# A nanobody against a helical face of a HepT-like protein

A helical surface that mixes nonpolar side chains with hydroxyls, amides and charges of both signs poses a double problem: a binder must cover the hydrocarbon while finding partners for the polar groups it screens from water. Here that surface belonged to the HepT-like ribonuclease domain-containing protein of Dermacoccus barathri, and the binder was a nanobody (VHH).

Target: MSPTGRTPAENVEEARYHVQFVVTYLDEPATQVATNAIAMRLSAALEAISALPVEMRDRVCMGEWMEMWGMRKRIAHGYALTDGRLLRTTAERDVPTLLTRLAAELT

Starting nanobody: EVKLVESGGGLVQPGGSLRLSCAASGSISNFFLIGWYRQTPGKQRDLVADIVGKRYINYGDSVKGRFTISRDNTKNTVYLQMNSLKPEDTAVYYCYGLTNDRKDYWGQGTQVTVSS

Here is the predicted structure of the unmutated complex.
Amino acid sequence: MSPTGRTPAENVEEARYHVQFVVTYLDEPATQVATNAIAMRLSAALEAISALPVEMRDRVCMGEWMEMWGMRKRIAHGYALTDGRLLRTTAERDVPTLLTRLAAELT
Amino acid sequence: EVKLVESGGGLVQPGGSLRLSCAASGSISNFFLIGWYRQTPGKQRDLVADIVGKRYINYGDSVKGRFTISRDNTKNTVYLQMNSLKPEDTAVYYCYGLTNDRKDYWGQGTQVTVSS
């Protein structure tokens, strides 16, 4: 269910907006500020993706939705201080592909 | 104003190679994402390859190991080297770019035909 009445396309664009920042920060040195920014942006993107219809969400996430949502939950808890190296490694592996998939949904 | 212009398409035998070029009229470094899609008649456009950010590359599953995308910022050009071509690679190939301020650009397309 869309939390704000946004269309699927609006949620995809919101997720793409945040994911683009994640890629930008991954291209920068690994500072604590950049890592915190990655966490915030990725959490917002995954929240927007969570509002998508199930078929679209699974297509964008390539079947890994539950794993990605698990990471969002850890970020949202703030805590046991999210391991910054794990966060960055996971983002480097998954986020550039996620950006491409989100962009494809808007064409 | 930004334009993307493809070149390098043509007719080639199965097993052959082609190199596509996409020249940008502005600086290609302004593209956050740039790459190639292809479309066969009656089907949706499919990702072939793209470069995301400074160094991240994606390939479509059907072209991995056969196609290589690269970028030359000094020539404002992105390339697609296509090796071991198959008849199923026959399509119109489109250059696609997404700028840092999230504007989309498409080239006009170049035809690649792989046929005996």
């Amino acid at each position: 269910m869309s939390p704000t009445g946004r269309t699927p396309a609006e949620n995809v664009e919101e997720a793409r907006y945040h994911v683009q920042f994640v890629v930008t920060y991954l291209d920068e040195p690994a500072t604590q500020v950049a890592t915190n920014a990655i966490a915030m942006r990725l959490s917002a993107a995954l929240e927007a993706i969570s509002a998508l219809p199930v078929e679209m969400r699974d297509r964008v996430c390539m079947g890994e939705w539950m794993e990605m949502w698990g990471m969002r939950k850890r970020i949202a808890h703030g805590y046991a201080l999210t391991d910054g190296r794990l966060l960055r490694t996971t983002a480097e592996r998954d986020v550039p592909t996620l950006l491409t998939r989100l962009a494809a949904e808007l064409t | 104003e930004v334009k993307l212009v493809e070149s390098g398409g043509g007719l080639v035998q199965p097993g052959g190679s082609l190199r596509l070029s996409c020249a940008a009229s502005g600086s290609i470094s302004n593209f956050f994402l740039i790459g190639w899609y292809r479309q066969t008649p009656g089907k949706q456009r499919d990702l072939v390859a793209d470069i995301v950010g400074k160094r991240y590359i994606n390939y479509g599953d059907s072209v991995k190991g056969r196609f290589t995308i690269s970028r030359d910022n000094t020539k404002n050009t992105v390339y697609l080297q296509m090796n071991s071509l198959k008849p199923e690679d026959t399509a119109v190939y489109y250059c696609y770019g997404l700028t840092n301020d999230r504007k989309d650009y498409w080239g006009q397309g170049t035809q690649v035909t792989v046929s005996s």

All structures were computed, and each reported effect reflects a model's rating of the interface rather than a measurement. Residues are numbered sequentially along each chain, not by an antibody scheme.

In the starting model, CDR2 spanned target V23, L26, D27, E92 and the stretch from P96 to T100. CDR1 met target Q20, V23 and L99, while CDR3 reached target E13, R16, Y17, Q20 and T107. Each variant was made from the current lead, initially this design, and compared with it.

## 1. V52T

V52 in CDR2 rested against target V23, P96 and L99. Threonine in its place was predicted to be strongly deleterious, and no reliable binding geometry emerged. Since the two side chains are similar in shape, the likely cost was putting a hydroxyl into a nonpolar patch.

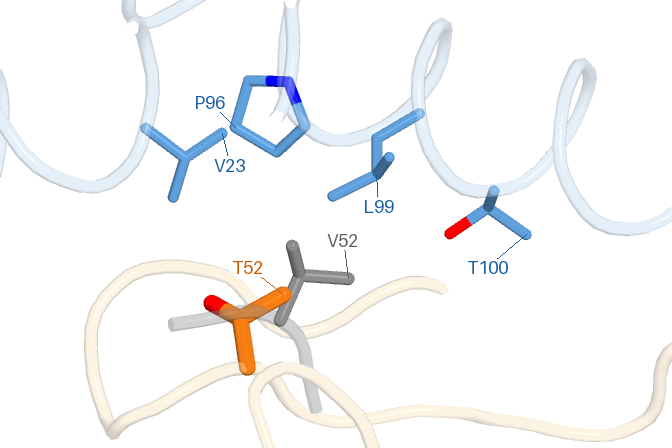
V52T is overlaid on the earlier pose, with the old side chain gray, the new one orange, and target V23, P96, L99 and T100 blue. Only one of the repeated predictions is pictured each time, with dashes for its possible hydrogen bonds; some don't hold up in repeat predictions, and the text doesn't count them.

## 2. R102Q

R102 in CDR3 formed a salt bridge with target E13 and lay against target Y17. The glutamine variant was a better predicted binder and became the current lead.

Q102 gave up the salt bridge but kept the tyrosine contact and hydrogen-bonded to target R16 and Q20. Binder L33 and Y96 also gained contacts with target L99 and A103, respectively. A neutral amide probably suited the surroundings of target R16 better than another positive charge did.

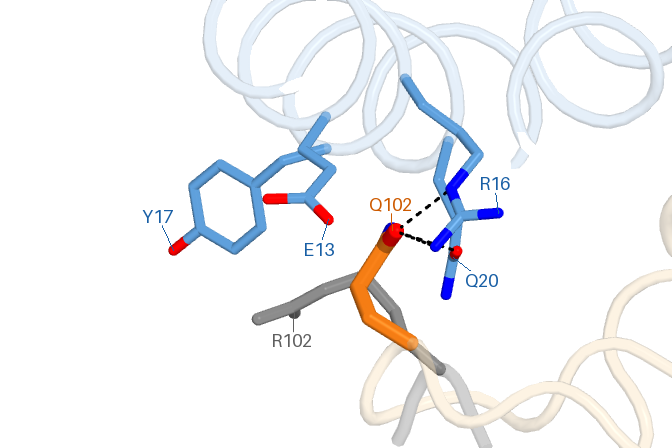
R102Q is shown with target E13, R16, Y17 and Q20.

## 3. R55F

R55 in CDR2 paired with the carboxylates of target D27 and E92 and hydrogen-bonded to the backbone of target L26. Phenylalanine gave a much poorer predicted binder. The ring merely leaned on target D27, and binder Y56 lost its hydrogen bond to target E92. This acidic corner apparently needed the charge and hydrogen-bond donors of arginine.

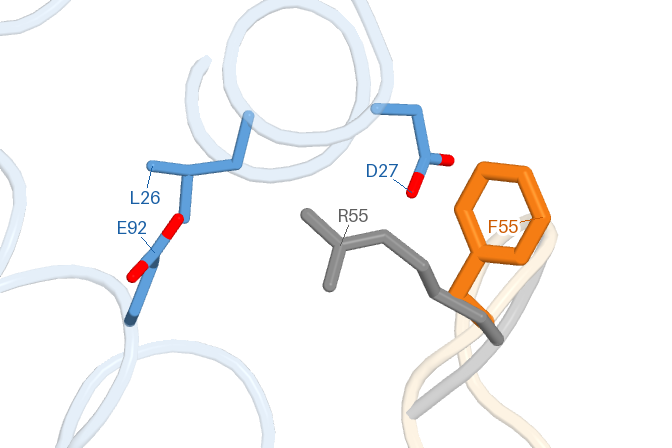
R55F is shown with target L26, D27 and E92.

## 4. F32Y

In the current lead, F32 of CDR1 contacted target Q20, V23, T24 and L99. Adding a hydroxyl to its ring was predicted to be deleterious. Y32 retained only target Q20 and L99, and binder L33, Y56 and Y96 also lost packing. The longer, more polar side chain may have fitted poorly and disturbed its surroundings.

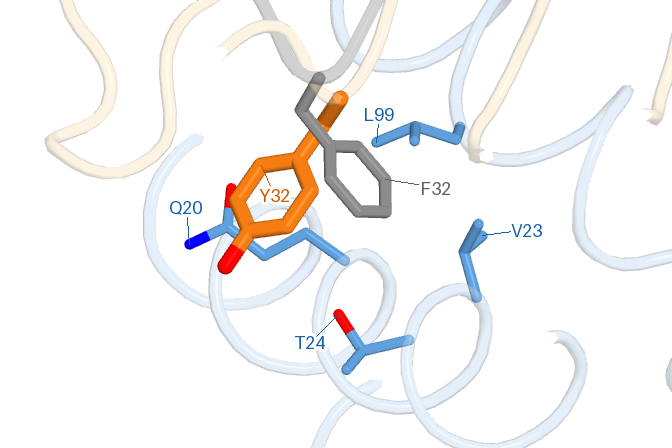
F32Y appears beside target Q20, V23, T24 and L99.

## 5. G53V

G53 in CDR2 only grazed target V23 and D27. With valine there, predicted binding was far poorer. The nanobody shifted, V53 found no consistent partner, and binder V52 came away from target V23, P96 and L99. Glycine probably allowed a close approach or a backbone conformation that a branched residue could not.

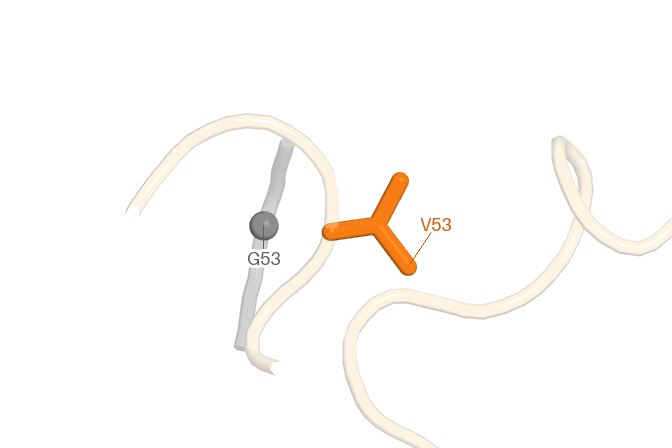
G53V is shown with the earlier binder superimposed on the new pose.

## 6. K54Y

K54 in CDR2 lay against target D27 and made a backbone hydrogen bond with it. Tyrosine was predicted to be deleterious. Y54 held no lasting contact, binder V52 lost target V23, and binder R55 and Y56 both lost target L26. The bulky ring seemed to unsettle the loop around it.

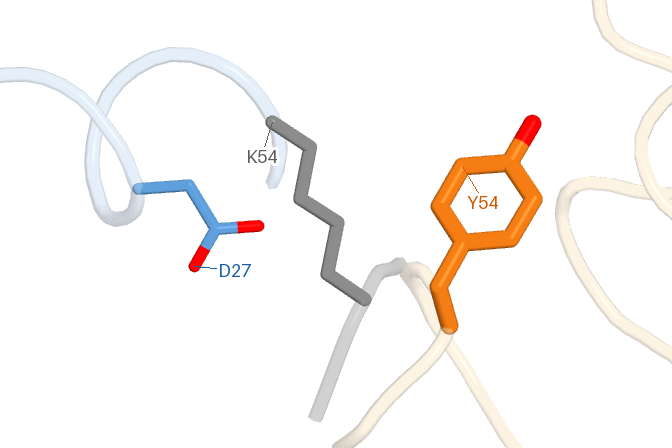
K54Y is shown near target D27.

## 7. K54N

The same lysine, with its packing and backbone bond to target D27, was changed to asparagine. This variant was a much poorer predicted binder. N54 scarcely reached the aspartate, and binder L33 and Y96 lost their contacts with target L99 and A103. Both replacements of lysine forfeited the hydrogen bond, suggesting that even a backbone interaction depended on the side chain. The contacts did not explain why asparagine fared worse than tyrosine.

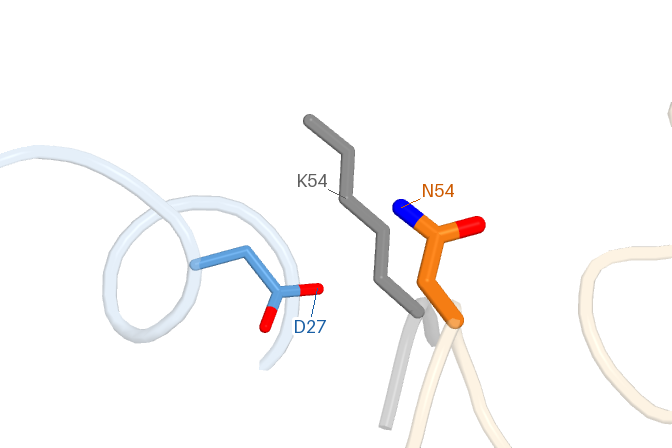
K54N is shown near target D27.

## 8. N58G

N58 in CDR2 hydrogen-bonded to target T97 and T100 and to the backbone of target P96. Removing its side chain was predicted to be highly deleterious, and the nanobody could no longer be placed with confidence. The amide, able both to donate and to accept hydrogen bonds, likely anchored CDR2 on this helix, although added flexibility may also have mattered.

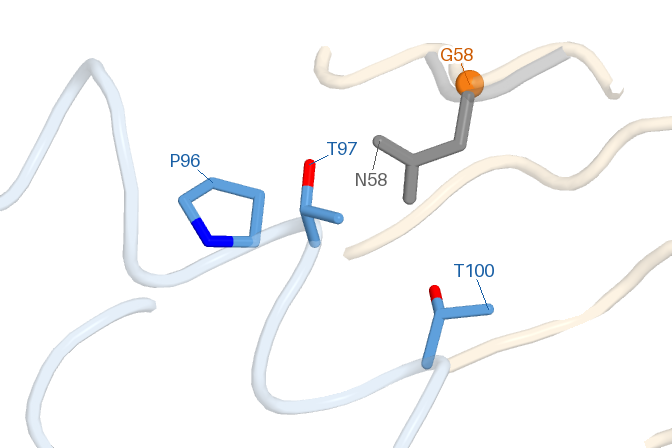
N58G is overlaid on the earlier pose, with target P96, T97 and T100.

## 9. N100H

Binder N100 in CDR3 made a backbone hydrogen bond to target Q20. Histidine was predicted to be neutral and was not carried forward. H100 made the same bond, so the side chain probably contributed little in either case.

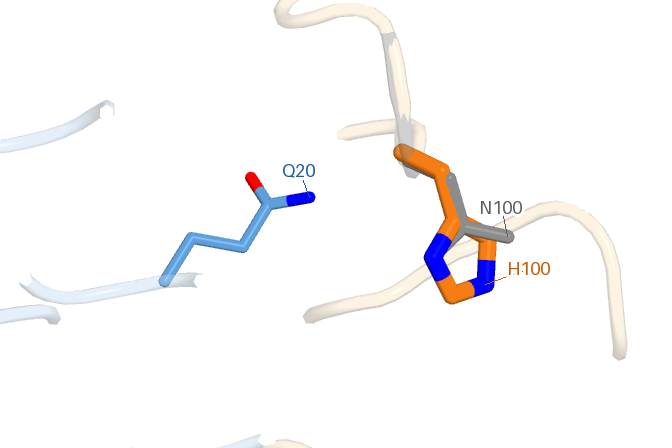
Binder substitution N100H appears beside target Q20.

## 10. F32V

Binder F32, still in contact with target Q20, V23, T24 and L99, was changed to valine. The substitution was predicted to be beneficial and joined R102Q in the current lead.

V32 kept all those partners except target T24. Elsewhere, binder V52 lost its packing with target L99, as did binder Y56 with target V23 and E92, so contacts alone did not explain the gain. Taken with the tyrosine result, it suggested that a compact nonpolar group fitted this space more easily than a ring.

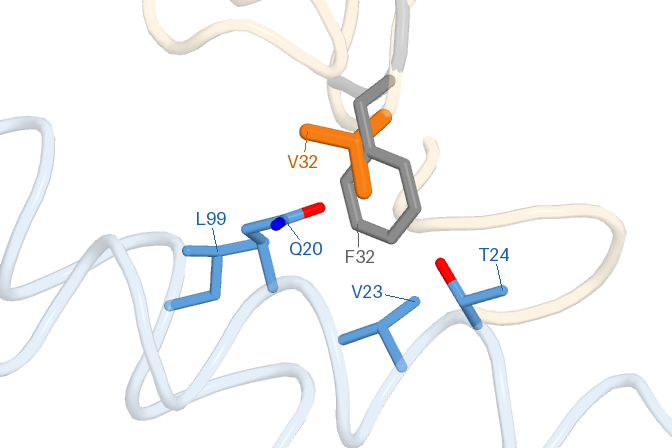
F32V is shown with target Q20, V23, T24 and L99.

## 11. L33W

L33 in CDR1 sat against target L99 and T100. Tryptophan produced a far poorer predicted binder, with no dependable pose. The indole was probably too large for the space that leucine occupied against the helix.

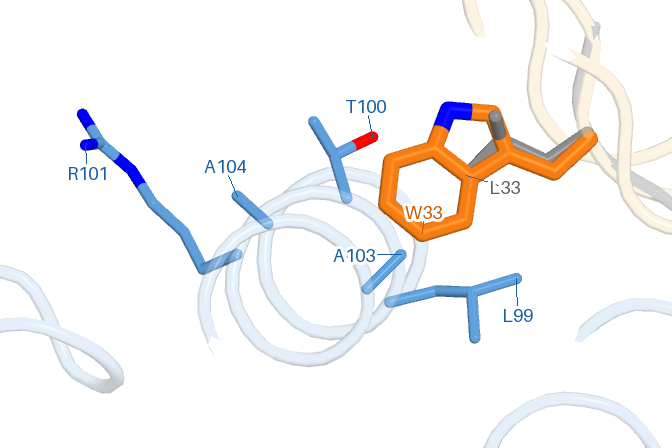
L33W is overlaid on the earlier pose, with target L99, T100, R101, A103 and A104.

## 12. L98F

L98 in CDR3 lay against target R16. Phenylalanine was predicted to be neutral, and the current lead kept leucine. F98 touched target Q20 and L99 as well as R16, but binder V32 lost target L99 and binder Q102 lost its packing with target R16. The ring's gains may simply have offset its neighbours' losses.

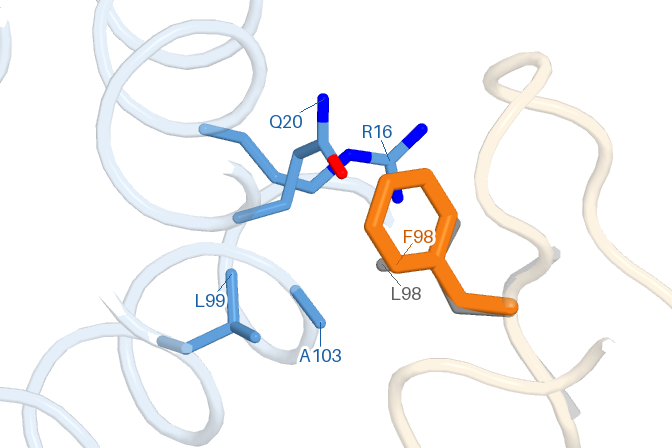
L98F is shown with target R16, Q20, L99 and A103.

## 13. L98G

Glycine at binder position 98 removed the leucine side chain that met target R16. The result was a poorer predicted binder. G98 hardly reached the arginine, and binder Q102 lost a hydrogen bond to it, although binder Y56 regained packing with target E92. Leucine may have held target R16 in position for its polar partners.

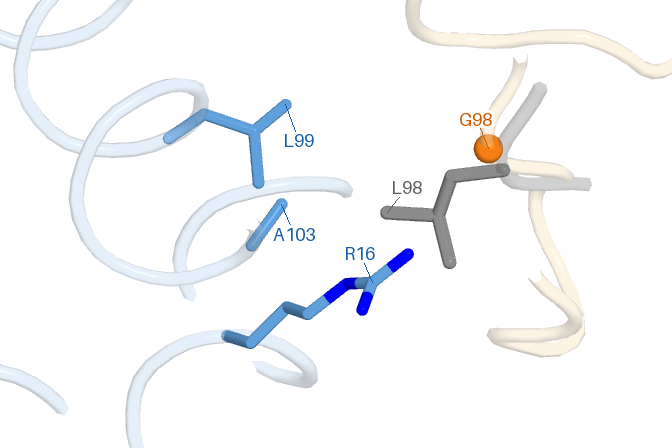
L98G appears with target R16, L99 and A103.

## 14. Y56L

Y56 in CDR2 contacted target L26 and P96 and hydrogen-bonded to target E92. Leucine was predicted to be strongly deleterious. L56 kept only target P96, binder R55 lost its bonds to target L26 and D27, and binder Q102 lost packing with target R16. Tyrosine likely both engaged the target and braced the adjacent arginine.

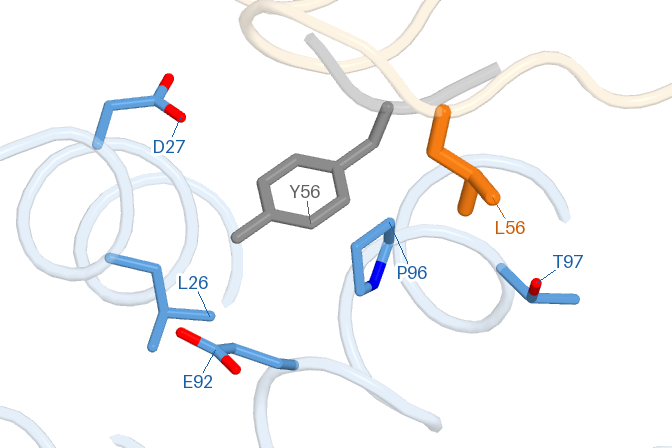
Y56L is shown with target L26, D27, E92, P96 and T97.

## 15. L98T

Binder L98, the packing partner of target R16, was changed to threonine. Predicted binding was poorer. As with glycine, contact with the arginine became marginal, while binder Y56 regained packing with target E92. Binder Q102 lost both packing and a hydrogen bond with target R16. Together, the variants here pointed to a need for nonpolar bulk, which leucine or phenylalanine could supply.

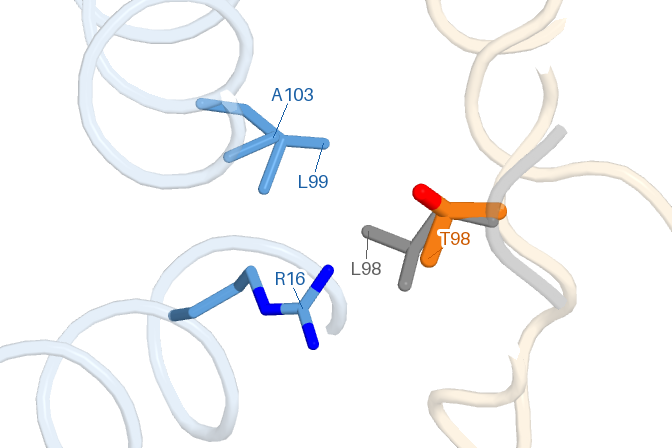
L98T appears with target R16, L99 and A103.

## 16. Q102D

Binder Q102 hydrogen-bonded to target R16 and rested against it and target Y17. Aspartate was predicted to be highly deleterious and was not retained.

D102 kept the backbone bond and the tyrosine contact and formed a salt bridge with target R16, while binder Y37 gained contact with target A104. These contacts did not account for so large a decline. Binder D104 already paired with that arginine, so a second carboxylate may have brought repulsion and a desolvation cost that outweighed the new bridge.

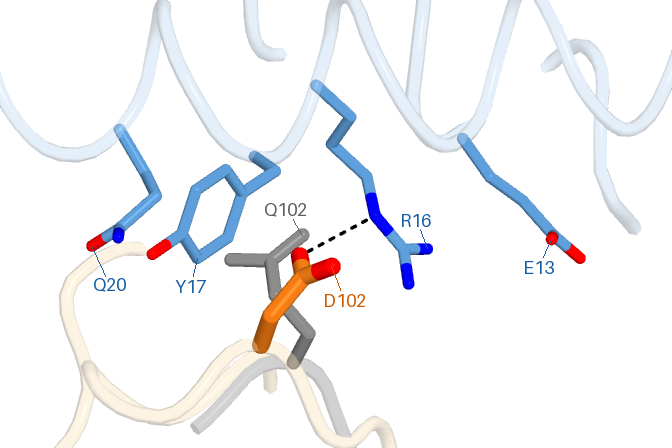
Q102D is shown with target E13, R16, Y17 and Q20.

## What the target asked of a binder

The best design carried F32V and R102Q. It was a far better predicted binder than the starting nanobody, and its interface was modelled with confidence.

Final nanobody: EVKLVESGGGLVQPGGSLRLSCAASGSISNFVLIGWYRQTPGKQRDLVADIVGKRYINYGDSVKGRFTISRDNTKNTVYLQMNSLKPEDTAVYYCYGLTNDQKDYWGQGTQVTVSS

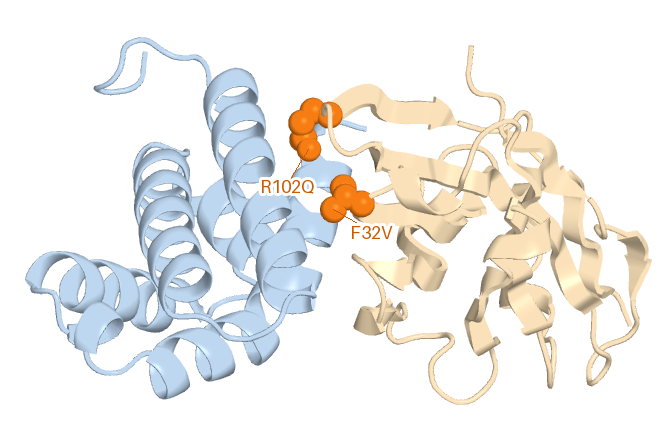
The whole final complex is shown with the target pale blue, the binder pale orange, and the substituted side chains V32 and Q102 as orange spheres.

The predictions favored leaving CDR2 intact, since every substitution tried there was deleterious. It offered nonpolar V52 to target V23 and P96, glycine at position 53, and K54 to target D27. Cationic R55 and aromatic, hydrogen-bonding Y56 served the corner formed by target L26, D27 and E92, and the amide of N58 matched target T97 and T100.

In CDR1, the predictions favored modest aliphatic side chains, V32 and L33, against target L99. Around target R16, they favored a sizeable nonpolar residue at binder position 98 and neutral glutamine at 102, while position 100 accepted asparagine or histidine. Binder L47, D50, Y96, D104 and W106 also touched the target, but their importance went untested.

The changes to avoid in the binder, on these predictions, were added polarity at 52, added bulk at 32, 33 or 53, small residues at 98, arginine or aspartate at 102, and loss of the polar contacts of CDR2. A new contact or salt bridge did not by itself make a better predicted binder.